Scientist: The target is a DinB-like domain-containing protein from Planctomycetota.

Target sequence: MIAVHVKDAIRSTMNLSDMVFRGYLGDLEDADLMRRPGKGCNHLAWQIGHLVVAEIMMLGGMFPEFKTELPEGFEEAHHKDKVDCDDASKFNTLAEYLELMTKVRANTLAALEAMDESKLDDPAPEQMRAFCPTVGDMMILIGTHPMMHAGQVVPVRRECGKPVMF

Starting minibinder: SLLKQFYSEEELEFLRNKEPRYYPFMFDFHHAYAKWKVKSIKKGSPDIEEMRRILQEILEKFRR

Here is the predicted structure of the unmutated complex.
Amino acid sequence: MIAVHVKDAIRSTMNLSDMVFRGYLGDLEDADLMRRPGKGCNHLAWQIGHLVVAEIMMLGGMFPEFKTELPEGFEEAHHKDKVDCDDASKFNTLAEYLELMTKVRANTLAALEAMDESKLDDPAPEQMRAFCPTVGDMMILIGTHPMMHAGQVVPVRRECGKPVMF
Amino acid sequence: SLLKQFYSEEELEFLRNKEPRYYPFMFDFHHAYAKWKVKSIKKGSPDIEEMRRILQEILEKFRR
């Protein structure tokens, strides 16, 4: 164990968020994903698809060879223009979302393992640089982004009579 | 849990009772903590005072 390596800290962050988010989702039913956590919030199905698309795009912008292929129509179905769509047939099952999350995160972790640690200090892609100055900052954001959405699963869990994990 | 290492049970209960605000808190805390870990590794030592200040700022954001 080398607690002094930046890549290890980033890997641990990614593994924690994946575990927490999956844990919050894992006992929900497909229909539960169409619930919205509150007024003005997107339903969970959209949020999960958004996370998948966002991670693919951030990773692919830095490391195109690690970009995950999306199912046909998936990016469009989870686009910001679809935040008002309540047609369940346009979204995926929980099992399908979890499978995509596994594929995307595996590619993210493979990119992290393959890069030199010095790469983490490289400038991020220009369009992201104001928000994430470096590759390392983007990799951290990929790791922590699911926590925002994990927090929004909590009201849906309460509504479904499920325990709150924190 | 990681949160229990930094916040008292009373503070955690306060945060849970702010449910709409608690959900951004998940991101705020974990993102700040991850960035602090990376910075600490690069410096070769943890800056405990900086982390305490960051956690206080996060908590104050949700006090009302």

Colleague: Every structure and binding effect here is computed rather than measured.

Scientist: For the first trial, tell me plainly whether Y22N, Y23E and F27L together help or harm the binder.

Colleague: They harm predicted binding severely, so the start stays. Binder Y22 originally grazes target F166, Y23 rests against target G151, Q152 and V154, and F27 fills a patch formed by target L141, T144, H145 and M148. The variant cannot be placed reliably, so its contacts are unknown. Removing these rings probably costs nonpolar packing, but no single mutation can be blamed.

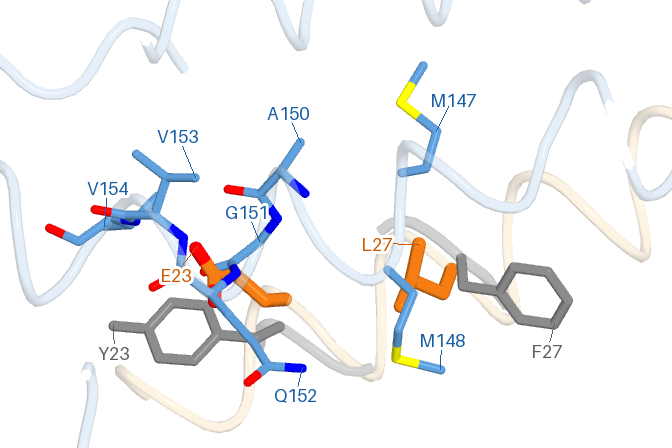
Y23E and F27L, overlaid on the earlier pose near target M148, G151 and Q152, with old side chains gray, new ones orange and target residues blue. Throughout, dashed lines are the polar contacts of just the one model drawn; only those that persist from model to model count as bonds in the text.

Scientist: How does the I41V variant compare with the start in affinity?

Colleague: It matches it closely in the prediction and is not kept. Binder I41 lies against target V4, H5 and V6, while valine meets A3, H5 and V6. Binder K37 also gains hydrogen bonds to target S12 and T13. A shorter branched side chain seems sufficient here.

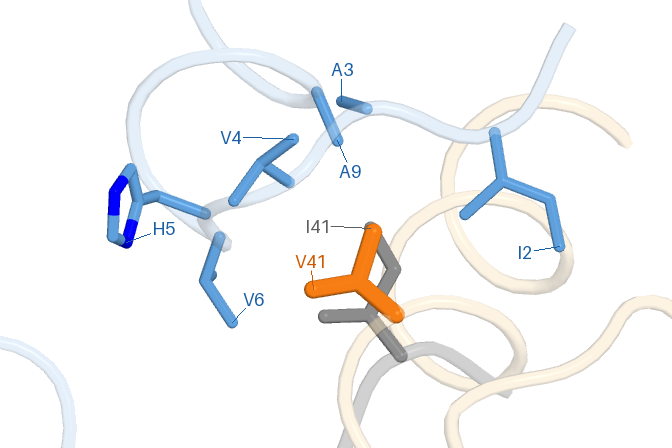
I41V beside target A3, V4, H5 and V6.

Scientist: Tell me if M26L compromises binding.

Colleague: No, predicted binding is intact, though no better, so methionine stays. Binder M26 touches target M147, G151 and F166. Leucine keeps M147 and trades the others for target A150, apparently an even exchange between similarly sized nonpolar side chains.

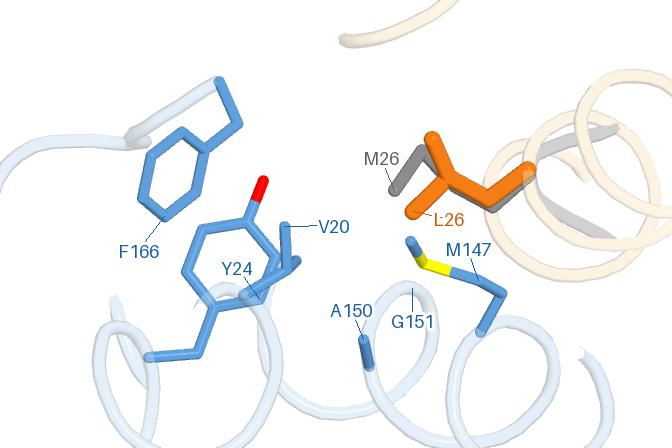
M26L near target M147, A150, G151 and F166.

Scientist: Is the binder worse after Y23G?

Colleague: No, it is predicted to bind better and becomes the best design so far. Tyrosine presses against target G151, Q152 and V154, whereas glycine only skims M147, M148, G151 and Q152. Binder E13 gains a salt bridge to target R158, and binder N17 a hydrogen bond to it. Removing the ring may let the binder settle more comfortably against this target helix.

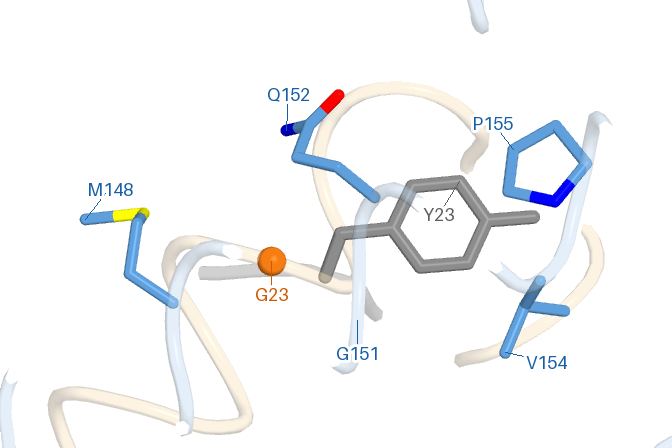
Y23G facing target M148, G151, Q152 and V154.

Scientist: Would K37N leave it binding any differently?

Colleague: Essentially no differently, by prediction, so lysine stays. Binder K37 only brushes target A9, S12 and T13, and asparagine brushes A9 alone. There seems to be little to lose.

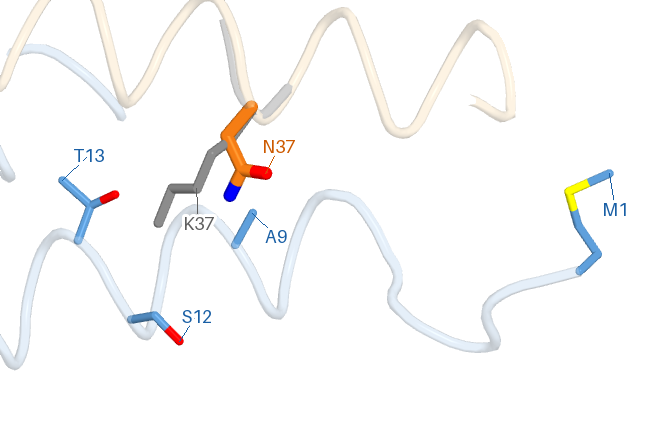
K37N near target A9, S12 and T13.

Scientist: Does E19I help or harm?

Colleague: It helps predicted binding and is carried forward. Binder E19, in a loop, touches target P155 and forms a salt bridge with target R158. Isoleucine keeps only the P155 contact. A nonpolar side chain may suit the proline ring better, and the bridge may be dispensable now that binder E13 pairs with that arginine.

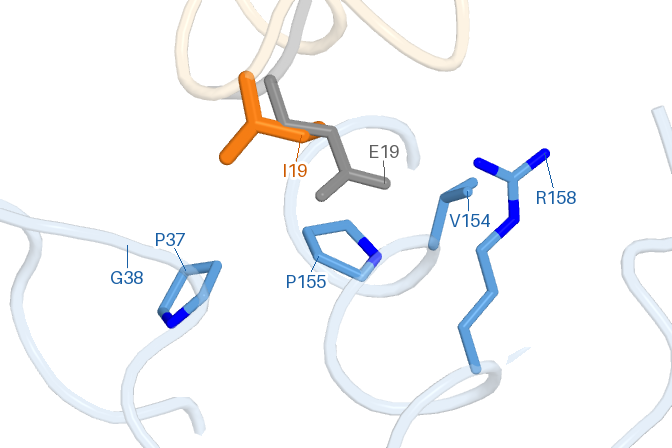
E19I beside target P155 and R158.

Scientist: I would like to know how L55A compares with the best design so far.

Colleague: It outperforms it in predicted affinity and is kept. Position 55 lies in the binder's fourth helix, where neither leucine nor alanine makes lasting contact with the target. The contacts don't explain this gain.

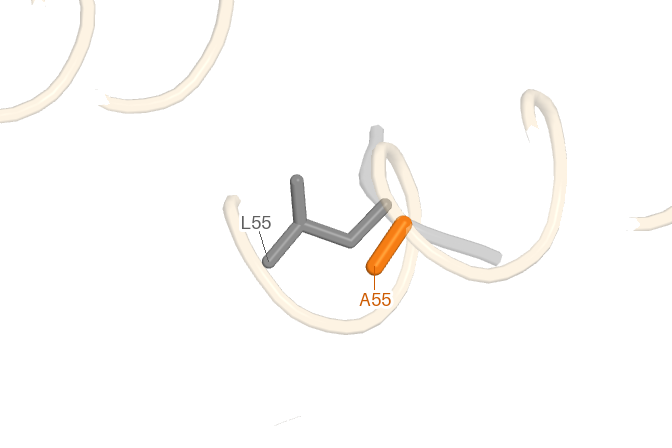
L55A, with no target residue close enough to be drawn.

Scientist: Does G23K compromise binding?

Colleague: Yes, predicted binding is badly compromised, so glycine stays. Where glycine hardly meets the target helix, lysine presses on target M148 and Q152. Binder L3, R16 and M26 pick up target F166, but binder E13 loses its bridge to target R158. The long side chain probably shifts how the binder sits.

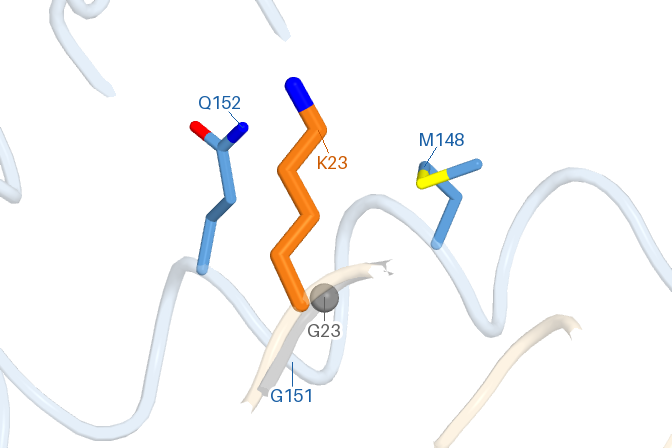
G23K facing target M148, G151 and Q152.

Scientist: Is it a worse binder after I41W?

Colleague: Yes, it is expected to bind worse, and the mutation is dropped. Isoleucine sits against target H5 and V6, while tryptophan leaves both for target A9. The large ring seems unable to fit where the compact side chain does.

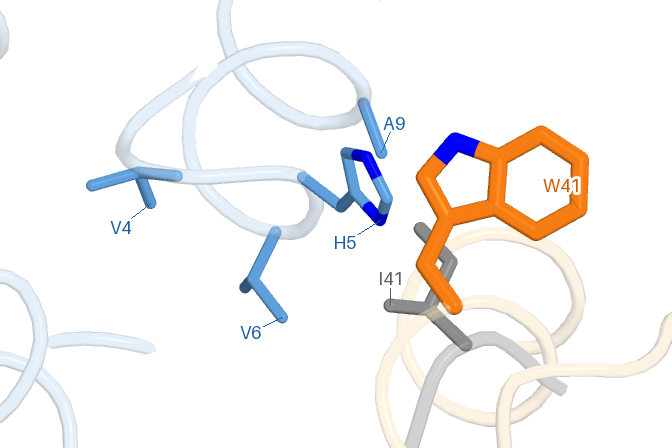
I41W near target H5, V6 and A9.

Scientist: Would G23F make it bind any differently?

Colleague: Yes, far more weakly in the prediction, so it is not kept. Phenylalanine replaces glycine's light touch with packing against target G151, Q152 and P155. Binder L3 and R16 reach target F166, and R16 gains a backbone hydrogen bond with target R158, yet binder E13 again loses its bridge. Since an uncharged ring fares as poorly as lysine, bulk is the likelier problem.

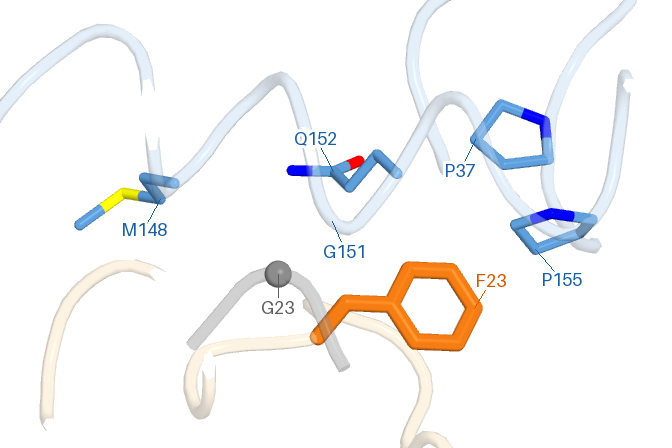
G23F facing target G151, Q152 and P155.

Scientist: Tell me plainly whether R16L helps or harms.

Colleague: Neither, really, in the prediction, so arginine stays. Binder R16, in the second helix, touches target V154 and V164 and hydrogen-bonds to the backbone of target F166. Leucine lies against V164 and F166, and binder K4 and L12 also reach F166. The added packing may offset the lost bond.

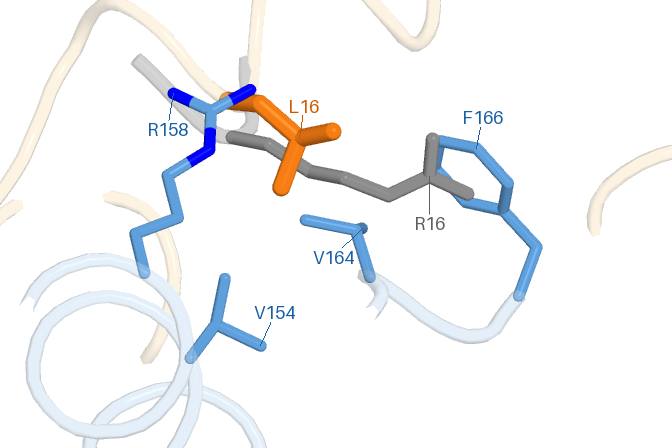
R16L near target V154, V164 and F166.

Scientist: How does G23S compare in affinity with the best design so far?

Colleague: It falls short in the prediction and is set aside. Serine engages target Q152 more closely than glycine does, adding a hydrogen bond. Binder R16 gains contacts with target R158 and F166, and binder I19 with target V154, but binder E13 and N17 both let go of R158. Even a small side chain appears to disturb the fit.

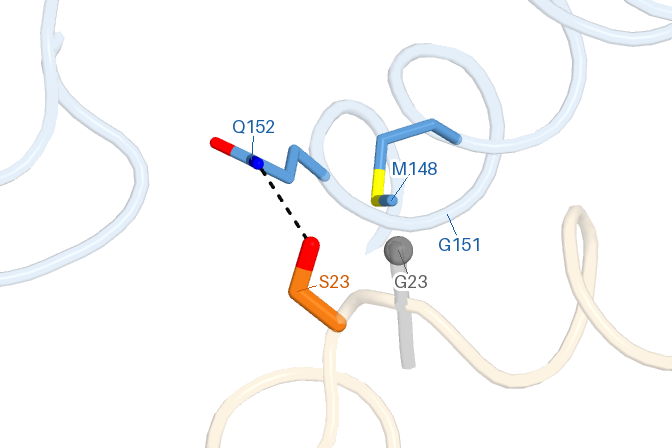
G23S beside target M148, G151 and Q152.

Scientist: Tell me if I41T compromises binding.

Colleague: No, modelled binding is about the same, and isoleucine stays. Threonine keeps target H5 and V6 and adds A3. Binder K37 gains a hydrogen bond to target S12, while binder K35 loses its salt bridge to target D137. Threonine branches like valine, suggesting that compact shape matters more here than being wholly nonpolar.

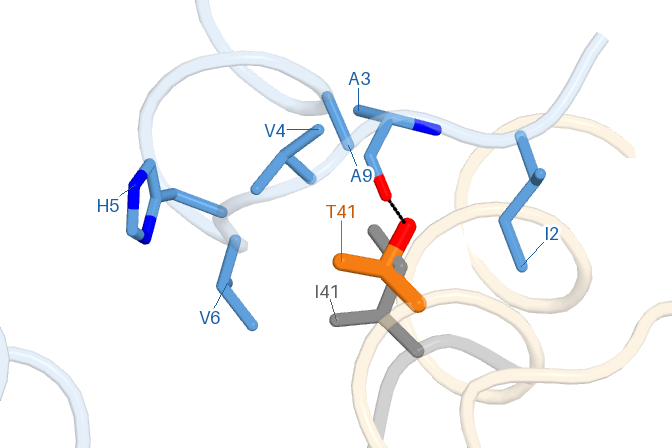
I41T beside target A3, H5 and V6.

Scientist: Is the binder worse after H30Q?

Colleague: Yes, it is predicted to bind worse, so histidine remains. Both side chains touch target M147, but the variant loses the bridge between binder E13 and target R158. The flat ring may seat against methionine better than a flexible amide does, though the local contacts don't establish that.

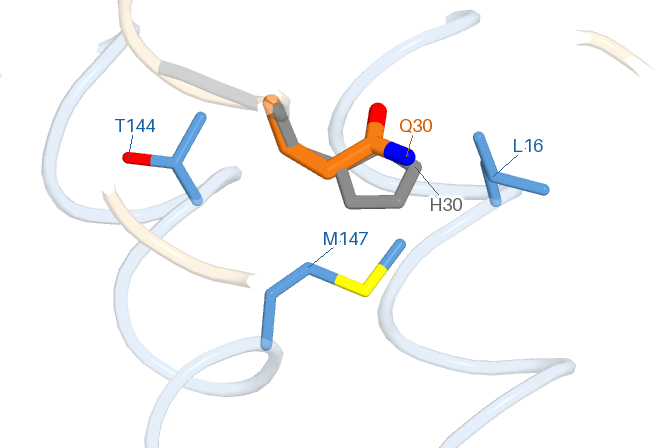
H30Q near target L16, T144 and M147.

Scientist: Would N17R, I19F and F27V together change binding?

Colleague: Yes, it is predicted to be far weaker, and none is kept. Beforehand, binder N17 hydrogen-bonds to target R158, I19 touches target P155, and F27 covers target L141, T144, H145 and M148. No dependable bound arrangement emerges for the variant. Arginine could repel target R158, and valine could underfill the phenylalanine's patch, but this trial doesn't separate the mutations.

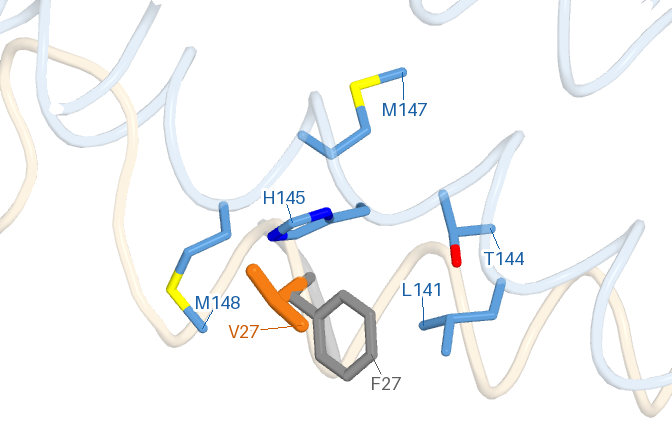
F27V, overlaid on the earlier pose near target L141, T144, H145 and M148.

Scientist: Does P20I help or harm?

Colleague: Neither, as computed, so proline stays. Binder P20, at the start of the third helix, touches target C41. Isoleucine adds target P37 and G38 and a backbone hydrogen bond with target Q152. Extra contacts alone evidently need not improve a design.

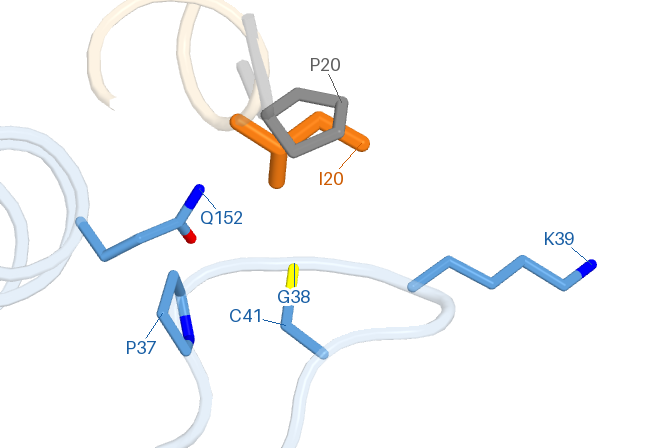
P20I near target P37, G38, C41 and Q152.

Scientist: How does a variant with R16Q, M26K and H31I compare with the best design so far?

Colleague: It falls short in predicted affinity and is dropped. Binder Q16 touches target F166 but lacks arginine's hydrogen bond there and its contacts with target V154 and V164. Binder K26 still meets target M147, bringing a charge near a nonpolar residue. Binder I31 keeps target I140, L141 and T144 but loses histidine's hydrogen bond to T144.

Elsewhere, binder K4 gains target F166 and binder A34 gains target I140, while binder E13 loses target R158 and binder K35 loses target D137 and I140. The lost polar interactions may explain the decline, but no mutation is isolated.

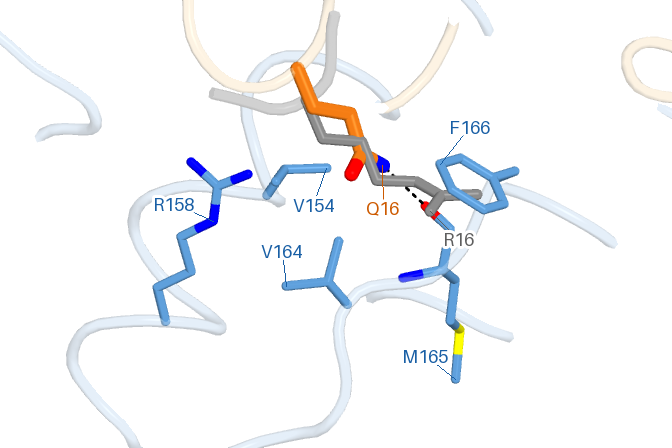
R16Q near target V154, V164 and F166.

Scientist: Tell me if I19G, R21E and I41V together compromise binding.

Colleague: They don't; they strengthen predicted binding and are all kept. Binder G19 only grazes target P155, where isoleucine rests against it. Neither R21 nor E21 on the binder holds a lasting target contact, and V41 adds target A3 to H5 and V6. Binder P20 gains target P37 and a backbone hydrogen bond with target Q152, and binder M26 gains target G151. Glycine may let the loop and adjoining helix settle, but the credit belongs to the set, and I41V alone makes little difference in the starting design.

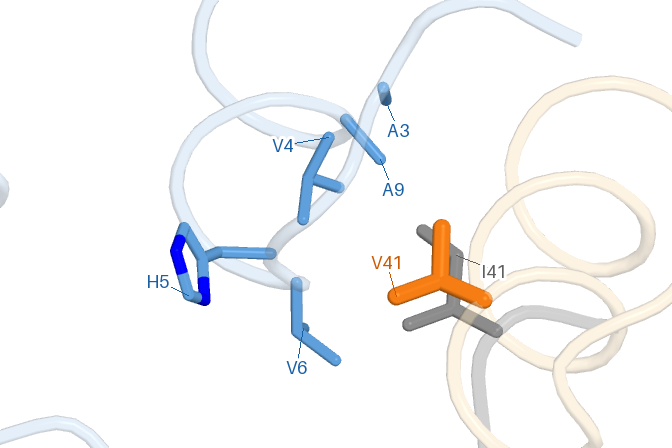
I41V beside target A3, H5 and V6.

Scientist: Which design is best overall?

Colleague: That last variant, which differs from the start by E19G, R21E, Y23G, I41V and L55A. It is predicted to bind far better than the start, with a confidently modelled interface.

Its sequence: SLLKQFYSEEELEFLRNKGPEYGPFMFDFHHAYAKWKVKSVKKGSPDIEEMRRIAQEILEKFRR

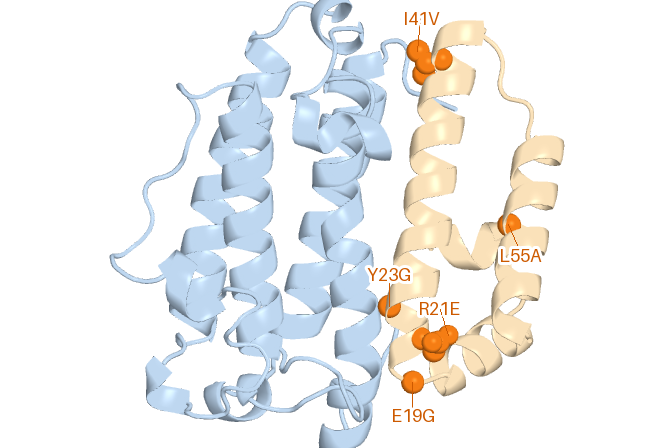
The whole final complex, with the target pale blue, the binder pale orange and side chains that differ from the start as orange spheres.

Scientist: So what does this target want from a binder?

Colleague: The predictions favor an interface carried mainly by the binder's third helix. Its aromatic F27 covers target L141, T144, H145 and M148, and its H31 both packs against and hydrogen-bonds to target T144, though neither is mutated alone. Against target M147, they favor methionine or leucine at binder 26, and histidine over glutamine at 30. Farther along, binder A34 and V38 offer nonpolar surfaces to target T13, V6 and I140, and binder 41 suits a compact branched residue beside target H5 and V6.

At the other end, they favor glycine at binder 23, with an acidic E13 and a polar N17 engaging target R158. Binder 19 does better with isoleucine than glutamate and is glycine in the best combination, while alanine beats leucine at binder 55, away from the interface.

They disfavor every side chain tried at binder 23, tryptophan at 41, and the combinations that shrink F27. Every variant seen to lose the bridge from binder E13 to target R158 also has weaker predicted binding, even when it gains contacts elsewhere.